Study guide: a minibinder for the DUF4410 domain-containing protein

The target is the DUF4410 domain-containing protein from Nitratireductor sp.
Target sequence: MFRCFMVSSLLLTAAPAAAAQIDWPQQIAGLDGVTVGCSNANKEKYAAKLCSDMTGHVMAELQKANIAADDLGAWYSHDEEEPAKPGTMATPLKVTIFVRGTNSGGTHAINLRSRLSVDYEKAVEAGSEGPVRKGELVLWEGSTTGSGPRDALARAIAGAATEKLDAELKQVIEAWPAAN
Starting binder sequence: MDRILAEPTFEIDGRRYLLIAYEDDDGDAAYVLYLIDPSGGRRRLAYVYLDDPDLPEDELEAIAERLIAAVR

A model of the two together, with the target as the first chain:
């Protein structure tokens, strides 16, 4: 008997006529900035460079657009927690990069995910001291995976992942002034 | 994801949605909203991760409403 299974989602690259896109103006309304960080599953220099390259790129795009942004840096997902958001940014849009890789005989496999999310919080019952639902609302996530020689692969992964993230981030940036 | 907790469907403005609540091996829950096309295929739209997977039915409806509101 299955104890659990993941239901396969539709391929996001199969572009139905944009029927189900994120309503960015509504979703970013009232947010006080953007945090940028990287969750890294590897303690190798190539992965740290992927993190810094991706987070640096996002920070540069946000700064260029005059959007308040804070770089949380990178943390190792196996033994570190995501840094606390800055005290001046109570309700950020979160941009999180996830880097994961393996090496078998000099052939690397690298996965890079980029996530746009906000905090989710809702009281279970109005006016009570009961539990509050806390979590993360993931509004968009892109993934790029490949295998091959480490350095060429890392460059190709960064390029492809940046292209996907930039397409979505552009919509956020364009909507930000009117929504905030 | 190890276990399906719930899988209600909704119809709003002529669109059909499926919310699937999963519990992973760590005990966290993912609440994933899908748009169901007329052919029966699914497209993942948005989702919520929560620290507490044990939700009553009215909370599932609230999550679905929040997720549907995120999509245009």
């Amino acid at each position: 008997m299955f104890r659990c299974f993941m239901v396969s989602s539709l391929l996001l690259t199969a572009a139905p006529a944009a029927a189900a896109q994120i309503d960015w103006p509504q979703q970013i309304a009232g947010l006080d900035g953007v945090t940028v960080g990287c969750s890294n599953a590897n303690k190798e220099k190539y992965a740290a460079k992927l993190c810094s390259d991706m987070t640096g790129h996002v920070m540069a795009e946000l700064q260029k657009a005059n959007i308040a942004a804070d770089d949380l840096g990178a943390w190792y997902s196996h033994d570190e927690e995501e840094p606390a958001k800055p005290g001046t940014m109570a309700t950020p849009l979160k941009v999180t990069i996830f880097v994961r890789g393996t090496n078998s005989g000099g052939t690397h496999a690298i996965n890079l995910r980029s996530r746009l999310s906000v905090d989710y919080e809702k009281a279970v019952e109005a006016g009570s001291e009961g539990p509050v639902r806390k979590g993360e609302l993931v509004l968009w996530e892109g993934s790029t995976t490949g295998s091959g020689p480490r350095d060429a692969l890392a460059r190709a992964i960064a390029g492809a992942a940046t292209e996907k993230l930039d397409a979505e981030l552009k919509q956020v940036i364009e909507a930000w002034p009117a929504a905030n | 994801m190890d276990r399906i907790l719930a899988e209600p469907t909704f119809e709003i403005d002529g669109r059909r949605y499926l919310l699937i609540a999963y519990e992973d091996d760590d005990g966290d829950a993912a609440y994933v909203l899908y748009l169901i096309d007329p052919s029966g295929g699914r497209r993942r739209l948005a989702y919520v991760y929560l620290d507490d997977p044990d939700l009553p039915e009215d909370e599932l409806e609230a999550i679905a409403e929040r997720l549907i509101a995120a999509v245009r």
Every structure and every outcome here is a computer prediction; no assay has tested any of them.

1. Q: The starting binder is the first working design. Ala70 lies near the end of its helix 1. How does the substitution Ala70→Ser fare?
A: It ranks worse, so the working design stays as it is. Ala70 pairs backbone to backbone with the target's Asp23 and packs against the target's Gln27. With Ser70 the model settles on no reliable placement for the residue, so the contacts cannot say why the small added hydroxyl is unwelcome.

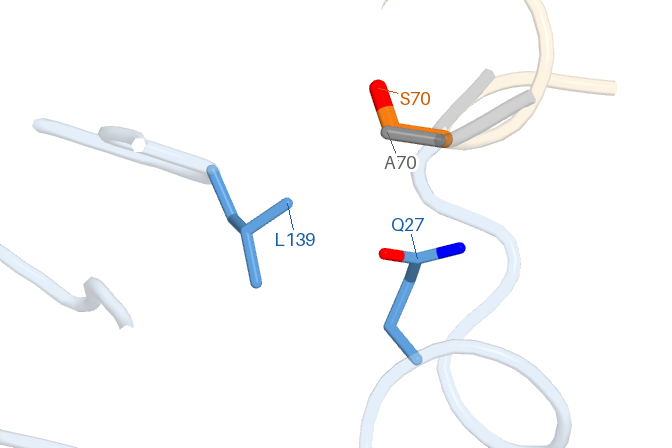
Binder substitution Ala70→Ser, with the old side chain in gray, the new one in orange and target residues Gln27 and Leu139 in blue. Each close-up shows one of several predicted models, with close polar atoms joined by dashes; the text counts only contacts that most of the models share.

2. Q: Two residues on the binder's strand 5 change together: Arg43→Gln and Tyr49→Arg. What happens to the ranking?
A: The pair outperforms the working design in silico and is carried forward. Gln43 keeps what Arg43 had, a side-chain hydrogen bond to the backbone of the target's Ala20 and packing on that residue. At 49, the backbone pairing with the target's Glu136 survives, packing on Val138 is lost, and Arg49 adds a salt bridge to Glu136, despite sitting near the like-charged Arg115. The pose also shifts, and the binder's Tyr47 gains a hydrogen bond to Arg115. Opposite charges at 49 and Glu136 probably help, but the two substitutions are not separated.

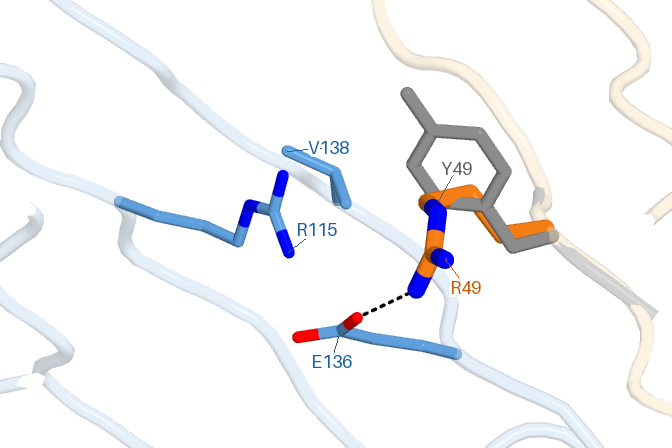
Binder substitution Tyr49→Arg, with target residues Arg115, Glu136 and Val138.

3. Q: Position 46 is also on strand 5. What does Ala46→Pro do?
A: It is predicted to stabilize the complex, and the working design now carries Pro46. Ala46 only grazes the target's Leu137, Val138 and Leu139, whereas Pro46 packs firmly on Ile22 and Leu139. Arg49 also regains packing on Val138, while Asp51 gives up its backbone pairing with Lys134. A likely reason is that the larger nonpolar side chain covers more of a nonpolar patch.

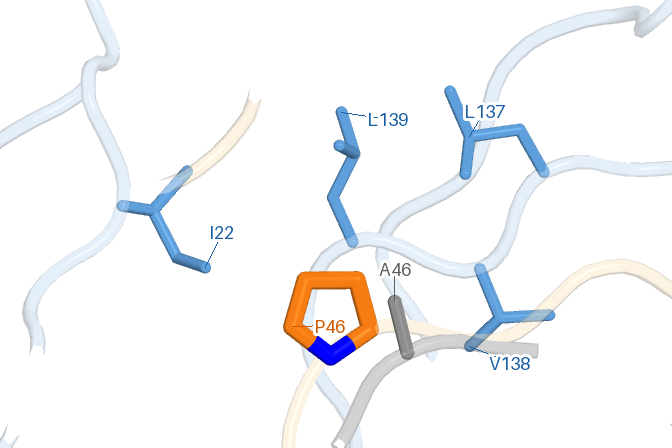
Binder substitution Ala46→Pro, with target residues Ile22, Leu137, Val138 and Leu139.

4. Q: Three substitutions arrive at once: Pro46→Tyr and Tyr47→Trp on strand 5, and Asp51→Phe in the loop that follows. Do the added aromatics suit this surface?
A: The trio ranks far worse, and the working design is kept. Before the change, Pro46 packs on Ile22 and Leu139, Tyr47 hydrogen-bonds to Arg115 and Glu141 and pairs through its backbone with Val138, and Asp51 makes only slight contact with Lys134. Afterwards none of the three new residues has a dependable modelled position. The contacts therefore give no explanation, and no single substitution can be blamed.

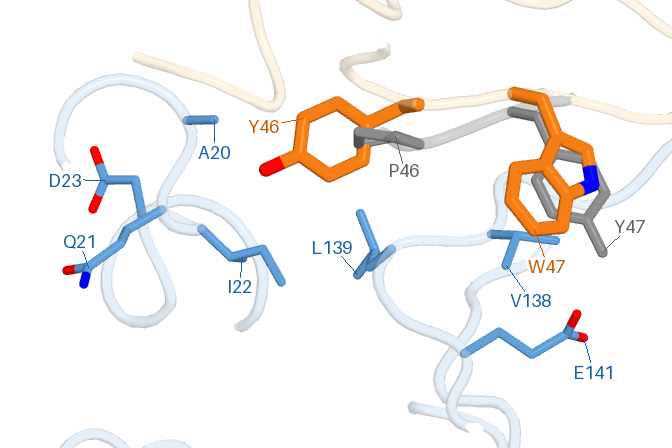
Binder substitutions Tyr47→Trp and Pro46→Tyr, with target residues Ala20, Gln21, Ile22, Asp23, Val138, Leu139 and Glu141.

5. Q: Still on strand 5, Arg49→His is combined with Leu50→Ile. How does the pair compare with the working design?
A: It is expected to reduce affinity, so Arg49 and Leu50 remain. His49 keeps the backbone pairing with Glu136 but loses both the salt bridge to that residue and the packing on Val138. Ile50 packs on the target's Tyr120 just as Leu50 does. The weaker positive charge of histidine may be the cause, though a contribution from Ile50 is not excluded.

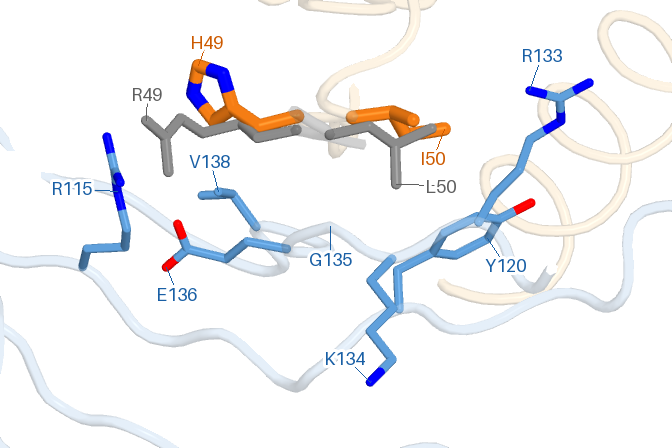
Binder substitutions Arg49→His and Leu50→Ile, with target residues Arg115, Tyr120, Arg133, Lys134, Gly135, Glu136 and Val138.

6. Q: In the loop after strand 5, Asp51→Pro and Asp52→Glu are made together. What is the verdict?
A: The pair is predicted to be helpful, and both substitutions join the working design. The listed contacts hardly move: residue 51 touches Lys134 only lightly before and after, and residue 52 keeps its packing and its salt bridge with the target's Arg133. The gain is thus not explained by the contacts. What they do show is that Glu52 preserves the negative charge facing Arg133.

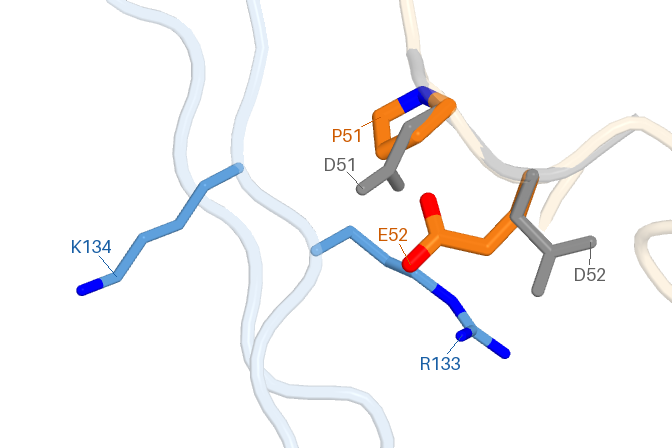
Binder substitutions Asp52→Glu and Asp51→Pro, with target residues Arg133 and Lys134.

7. Q: Arg42 sits at the start of strand 5. What follows from Arg42→Leu, which trades a charged side chain for a nonpolar one?
A: It is predicted to be harmless, ranking about level with the working design, which is left unchanged. Neither Arg42 nor Leu42 holds a steady contact with the target, which fits the lack of effect.

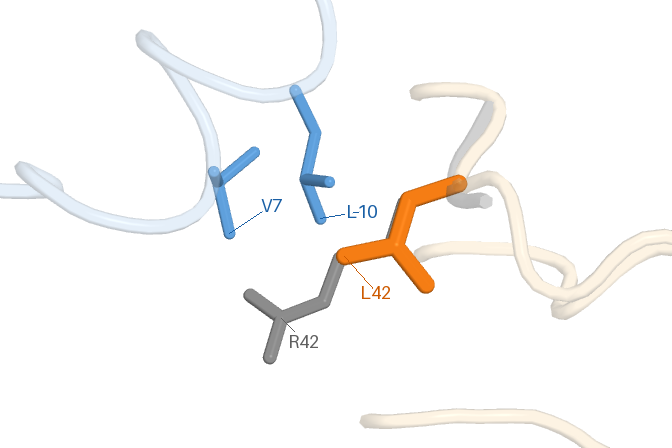
Binder substitution Arg42→Leu, with the old binder laid onto the new pose and target residues Val7 and Leu10.

8. Q: One substitution trims a strand 5 side chain, Val48→Ala, and another reverses a loop charge, Glu52→Lys. Where does the pair rank?
A: It ranks far worse, and the working design stands. Ala48 still packs on Tyr120, but Lys52 has neither the packing nor the salt bridge that Glu52 makes with Arg133. The pose shifts: Leu50 picks up Lys122, and Pro51 and Pro53 pack on Arg133, while Tyr47 loses Glu141 and Arg49 loses Val138. Placing a positive charge near Arg133 is a plausible culprit, but the smaller residue at 48 may share the blame.

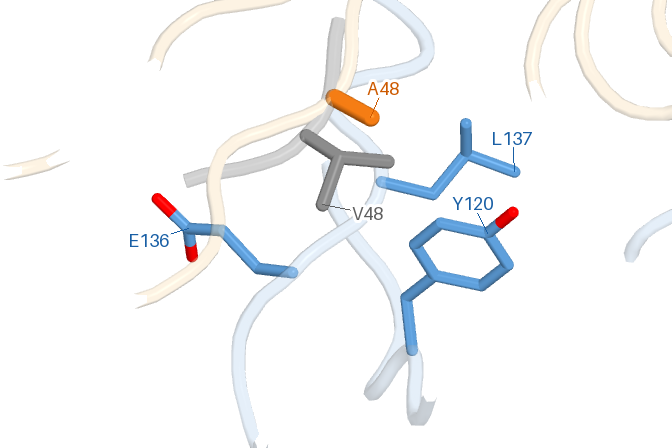
Binder substitution Val48→Ala, with target residues Tyr120, Glu136 and Leu137.

9. Q: Tyr47, in the middle of strand 5, loses its whole side chain in Tyr47→Gly. How much does that matter?
A: Very little, it seems: the variant neither outperforms nor underperforms the working design in silico, and Tyr47 is retained. Gone are the hydrogen bonds to Arg115 and Glu141 and the packing on Val138 and Glu141, along with a hydrogen bond from the backbone of Ala69 to Gln27. The backbone pairing between residue 47 and Val138 remains. The tyrosine side chain therefore appears to add little to the predicted binding, despite its many contacts.

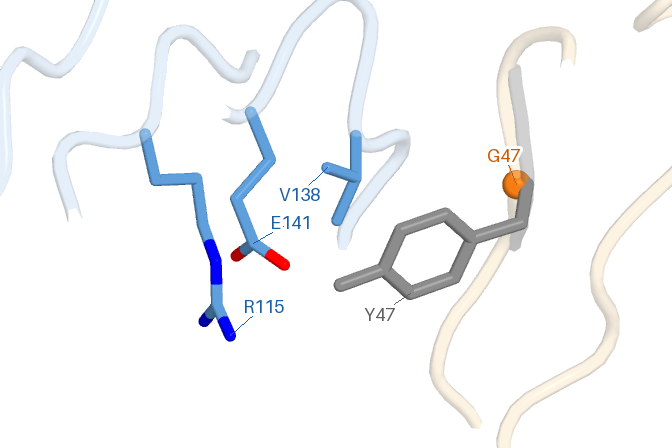
Binder substitution Tyr47→Gly, with target residues Arg115, Val138 and Glu141.

10. Q: Position 47 changes again, now as Tyr47→Val, along with Leu67→Lys on helix 1. What is the result?
A: The pair is predicted to destabilize the complex strongly, and it is dropped. Tyr47 has the contacts described in the previous step, and Leu67 only brushes the target's Leu137. Neither new residue is placed with any certainty, so the contacts do not explain the fall. Since glycine at 47 is tolerated, loss of the tyrosine side chain alone is an unlikely cause; Lys67, Val47 or their combination remains open.

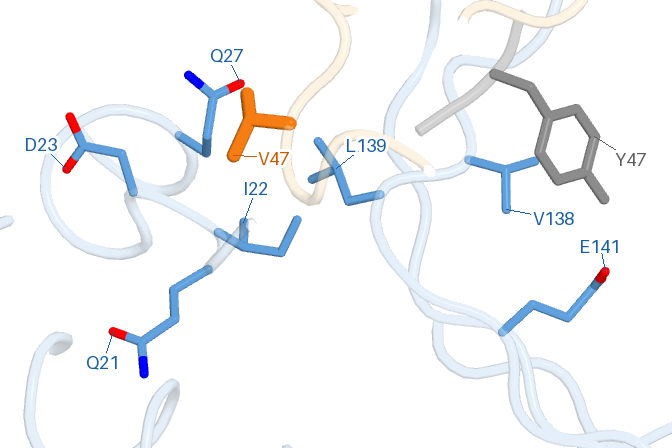
Binder substitution Tyr47→Val, with the variant laid onto the earlier design's pose and target residues Gln21, Ile22, Asp23, Gln27, Val138, Leu139 and Glu141.

11. Q: Leu55→Asp in the loop is paired with Ala62→Tyr on helix 1. Does the ranking move?
A: It stays about the same, and the working design is not replaced. Leu55 packs on Arg133, but Asp55 has no steady contact. Tyr62, by contrast, packs on Lys122, where Ala62 touches nothing steadily. Elsewhere Arg66 gains packing on Leu137, while Arg49 loses Val138 and Glu52 loses both its packing and its salt bridge with Arg133. These gains and losses may roughly cancel.

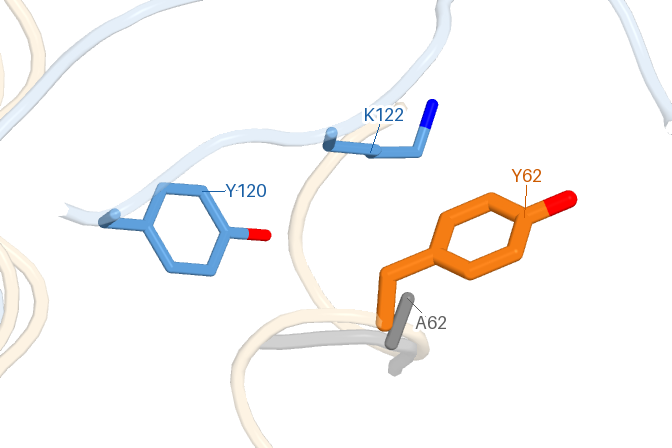
Binder substitution Ala62→Tyr, with target residues Tyr120 and Lys122.

12. Q: Two helix 1 residues grow larger: Ile63→Tyr and Ala70→Leu. How do they fare together?
A: They underperform in silico, so Ile63 and Ala70 stay. Tyr63 loses the faint touch Ile63 has with Tyr120. Leu70 swaps backbone pairing with Asp23 and packing on Gln27 for a backbone hydrogen bond to Gln27 and packing on Leu137. The pose shifts; Asp54 gains a salt bridge with Arg133, but Tyr47 loses Arg115 and Glu141 contacts, and Arg49 its salt bridge with Glu136. Leucine's bulk at 70 may disturb the fit, though Tyr63 could also contribute.

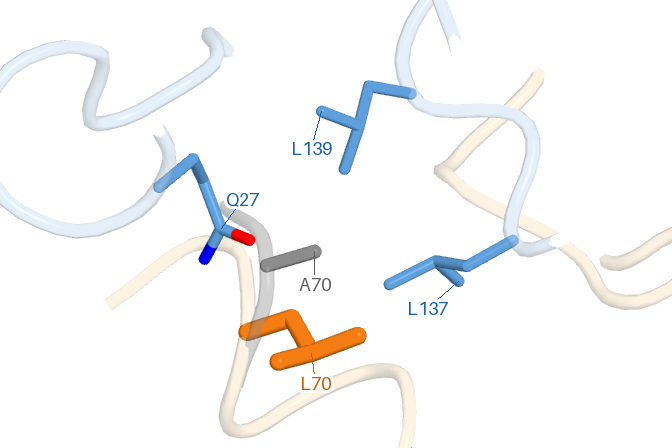
Binder substitution Ala70→Leu, with target residues Gln27, Leu137 and Leu139.

13. Q: Away from strand 5, three substitutions come together: Asp26→Arg in a loop, and Asp28→Arg and Ala29→Gly on strand 4. What do they do?
A: The trio is expected to enhance affinity and enters the working design. None of the three original residues has a steady target contact. Arg26 now forms a salt bridge with the target's Asp79, and the Arg28 side chain hydrogen-bonds to that residue's backbone; Gly29 still touches nothing steadily. Glu59 also packs on Val124, and Arg66 on Leu137. Replacing negative charge with positive near Asp79 probably helps, but the shares of the three are unknown.

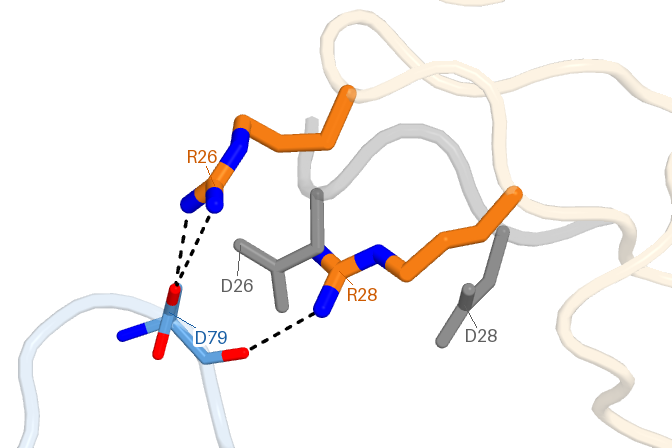
Binder substitutions Asp28→Arg and Asp26→Arg, with target residue Asp79.

14. Q: Glu52→Gln removes a charge in the loop, and Leu67→Tyr adds an aromatic ring on helix 1. How does this pair rank?
A: Far worse, and the working design holds. Gln52 merely grazes Arg133, where Glu52 packs and forms a salt bridge. Tyr67 does pack on Leu137, more than Leu67 manages. Gln43 loses its hydrogen bond to the backbone of Ala20, Glu59 its packing on Val124, and Val71 its packing on Gln21. The missing negative charge opposite Arg133 is one likely factor, but Tyr67 is not cleared.

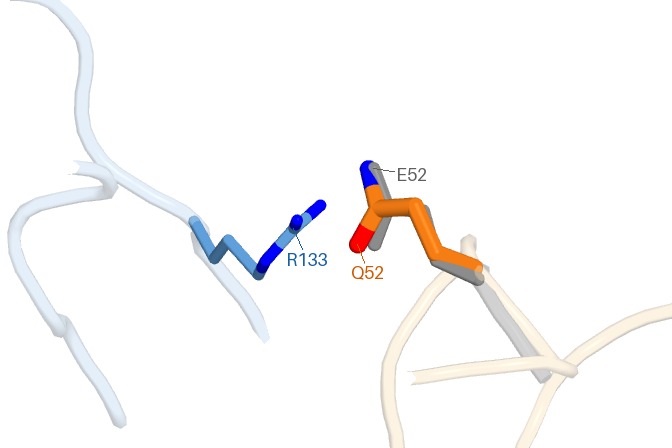
Binder substitution Glu52→Gln, with target residue Arg133.

15. Q: Three strand 5 residues change: Pro46→Trp, Val48→Arg and Leu50→Gln. What comes of it?
A: The set is predicted to be very harmful and is not adopted. Originally Pro46 packs on Ile22 and Leu139, Val48 on Tyr120 and Leu137, and Leu50 on Tyr120, Arg133 and Lys134. None of the replacements is modelled in a trustworthy position. Putting charged and polar side chains where nonpolar ones pack may be part of the trouble, but the three effects cannot be separated.

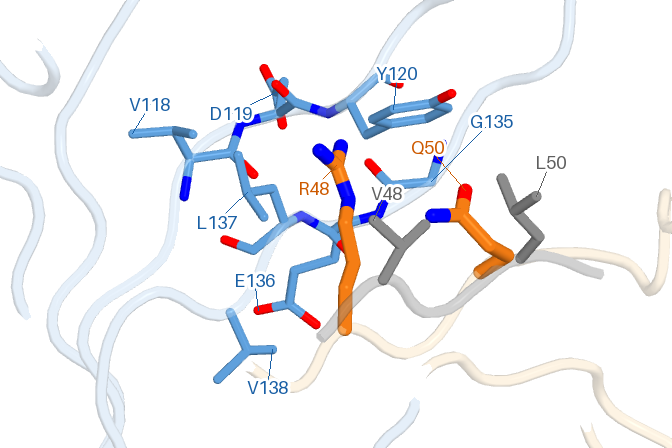
Binder substitutions Leu50→Gln and Val48→Arg, with the variant laid onto the earlier design's pose and target residues Val118, Asp119, Tyr120, Gly135, Glu136, Leu137 and Val138.

16. Q: Glu11→Asp on strand 2 is joined by Arg42→Leu, seen before on its own. What changes?
A: Next to nothing in the ranking, so the pair looks harmless and the working design is kept. Residue 11 has no steady contact in either form, and Leu42 only skims the target's Ala17 and Ala18. Arg72 gains a side-chain hydrogen bond to the backbone of Ile22, while Gln43 loses its bond to the backbone of Ala20 and Val71 its packing on Gln21. The small rearrangements may simply balance.

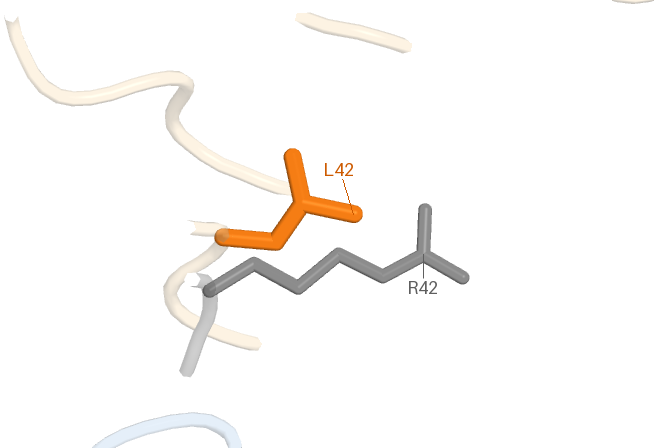
Binder substitution Arg42→Leu, with no target residue close enough to be drawn.

The best design overall is the one reached in step 13. It carries Asp26→Arg, Asp28→Arg, Ala29→Gly, Arg43→Gln, Ala46→Pro, Tyr49→Arg, Asp51→Pro and Asp52→Glu, and it ranks far better than the start, with a confidently predicted interface.
Best binder sequence: MDRILAEPTFEIDGRRYLLIAYEDDRGRGAYVLYLIDPSGGRQRLPYVRLPEPDLPEDELEAIAERLIAAVR

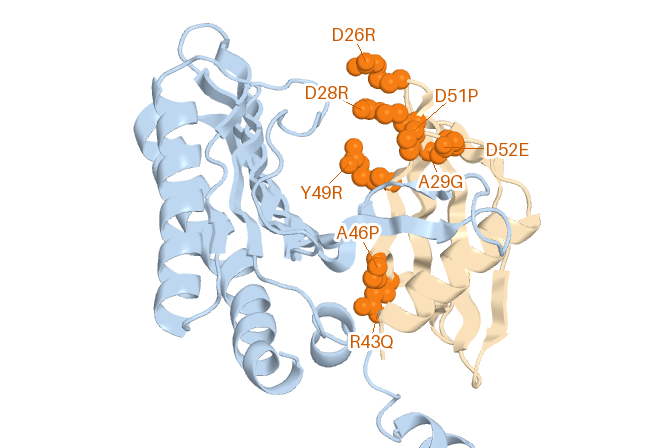
The whole final complex, target in pale blue and binder in pale orange, with side chains that differ from the start as orange spheres.

What does this target want from a binder? The predictions favor a strand 5 that pairs its backbone with the target's Glu136 and Val138. Along it, position 46 suits proline against Ile22 and Leu139; tyrosine and tryptophan there appear only in failed combinations. Positions 48 and 50 look best nonpolar, facing Tyr120, and arginine and glutamine there are best avoided, though they were tested only together. Position 49 favors arginine, opposite Glu136. At 47 the backbone seems to matter more than the side chain, since glycine is tolerated.

Position 52 favors a negative charge facing Arg133: lysine and glutamine both appear in pairs that rank far worse. Some doubt remains, because the step 11 pair loses that salt bridge without a drop in rank. Arginines at 26 and 28 appear to suit Asp79. On helix 1, alanine at 70 is favored, as serine alone ranks worse and leucine does so in a pair. Leucine at 67 is the cautious choice, since lysine and tyrosine there occur only in poor pairs. Position 42 seems free to vary.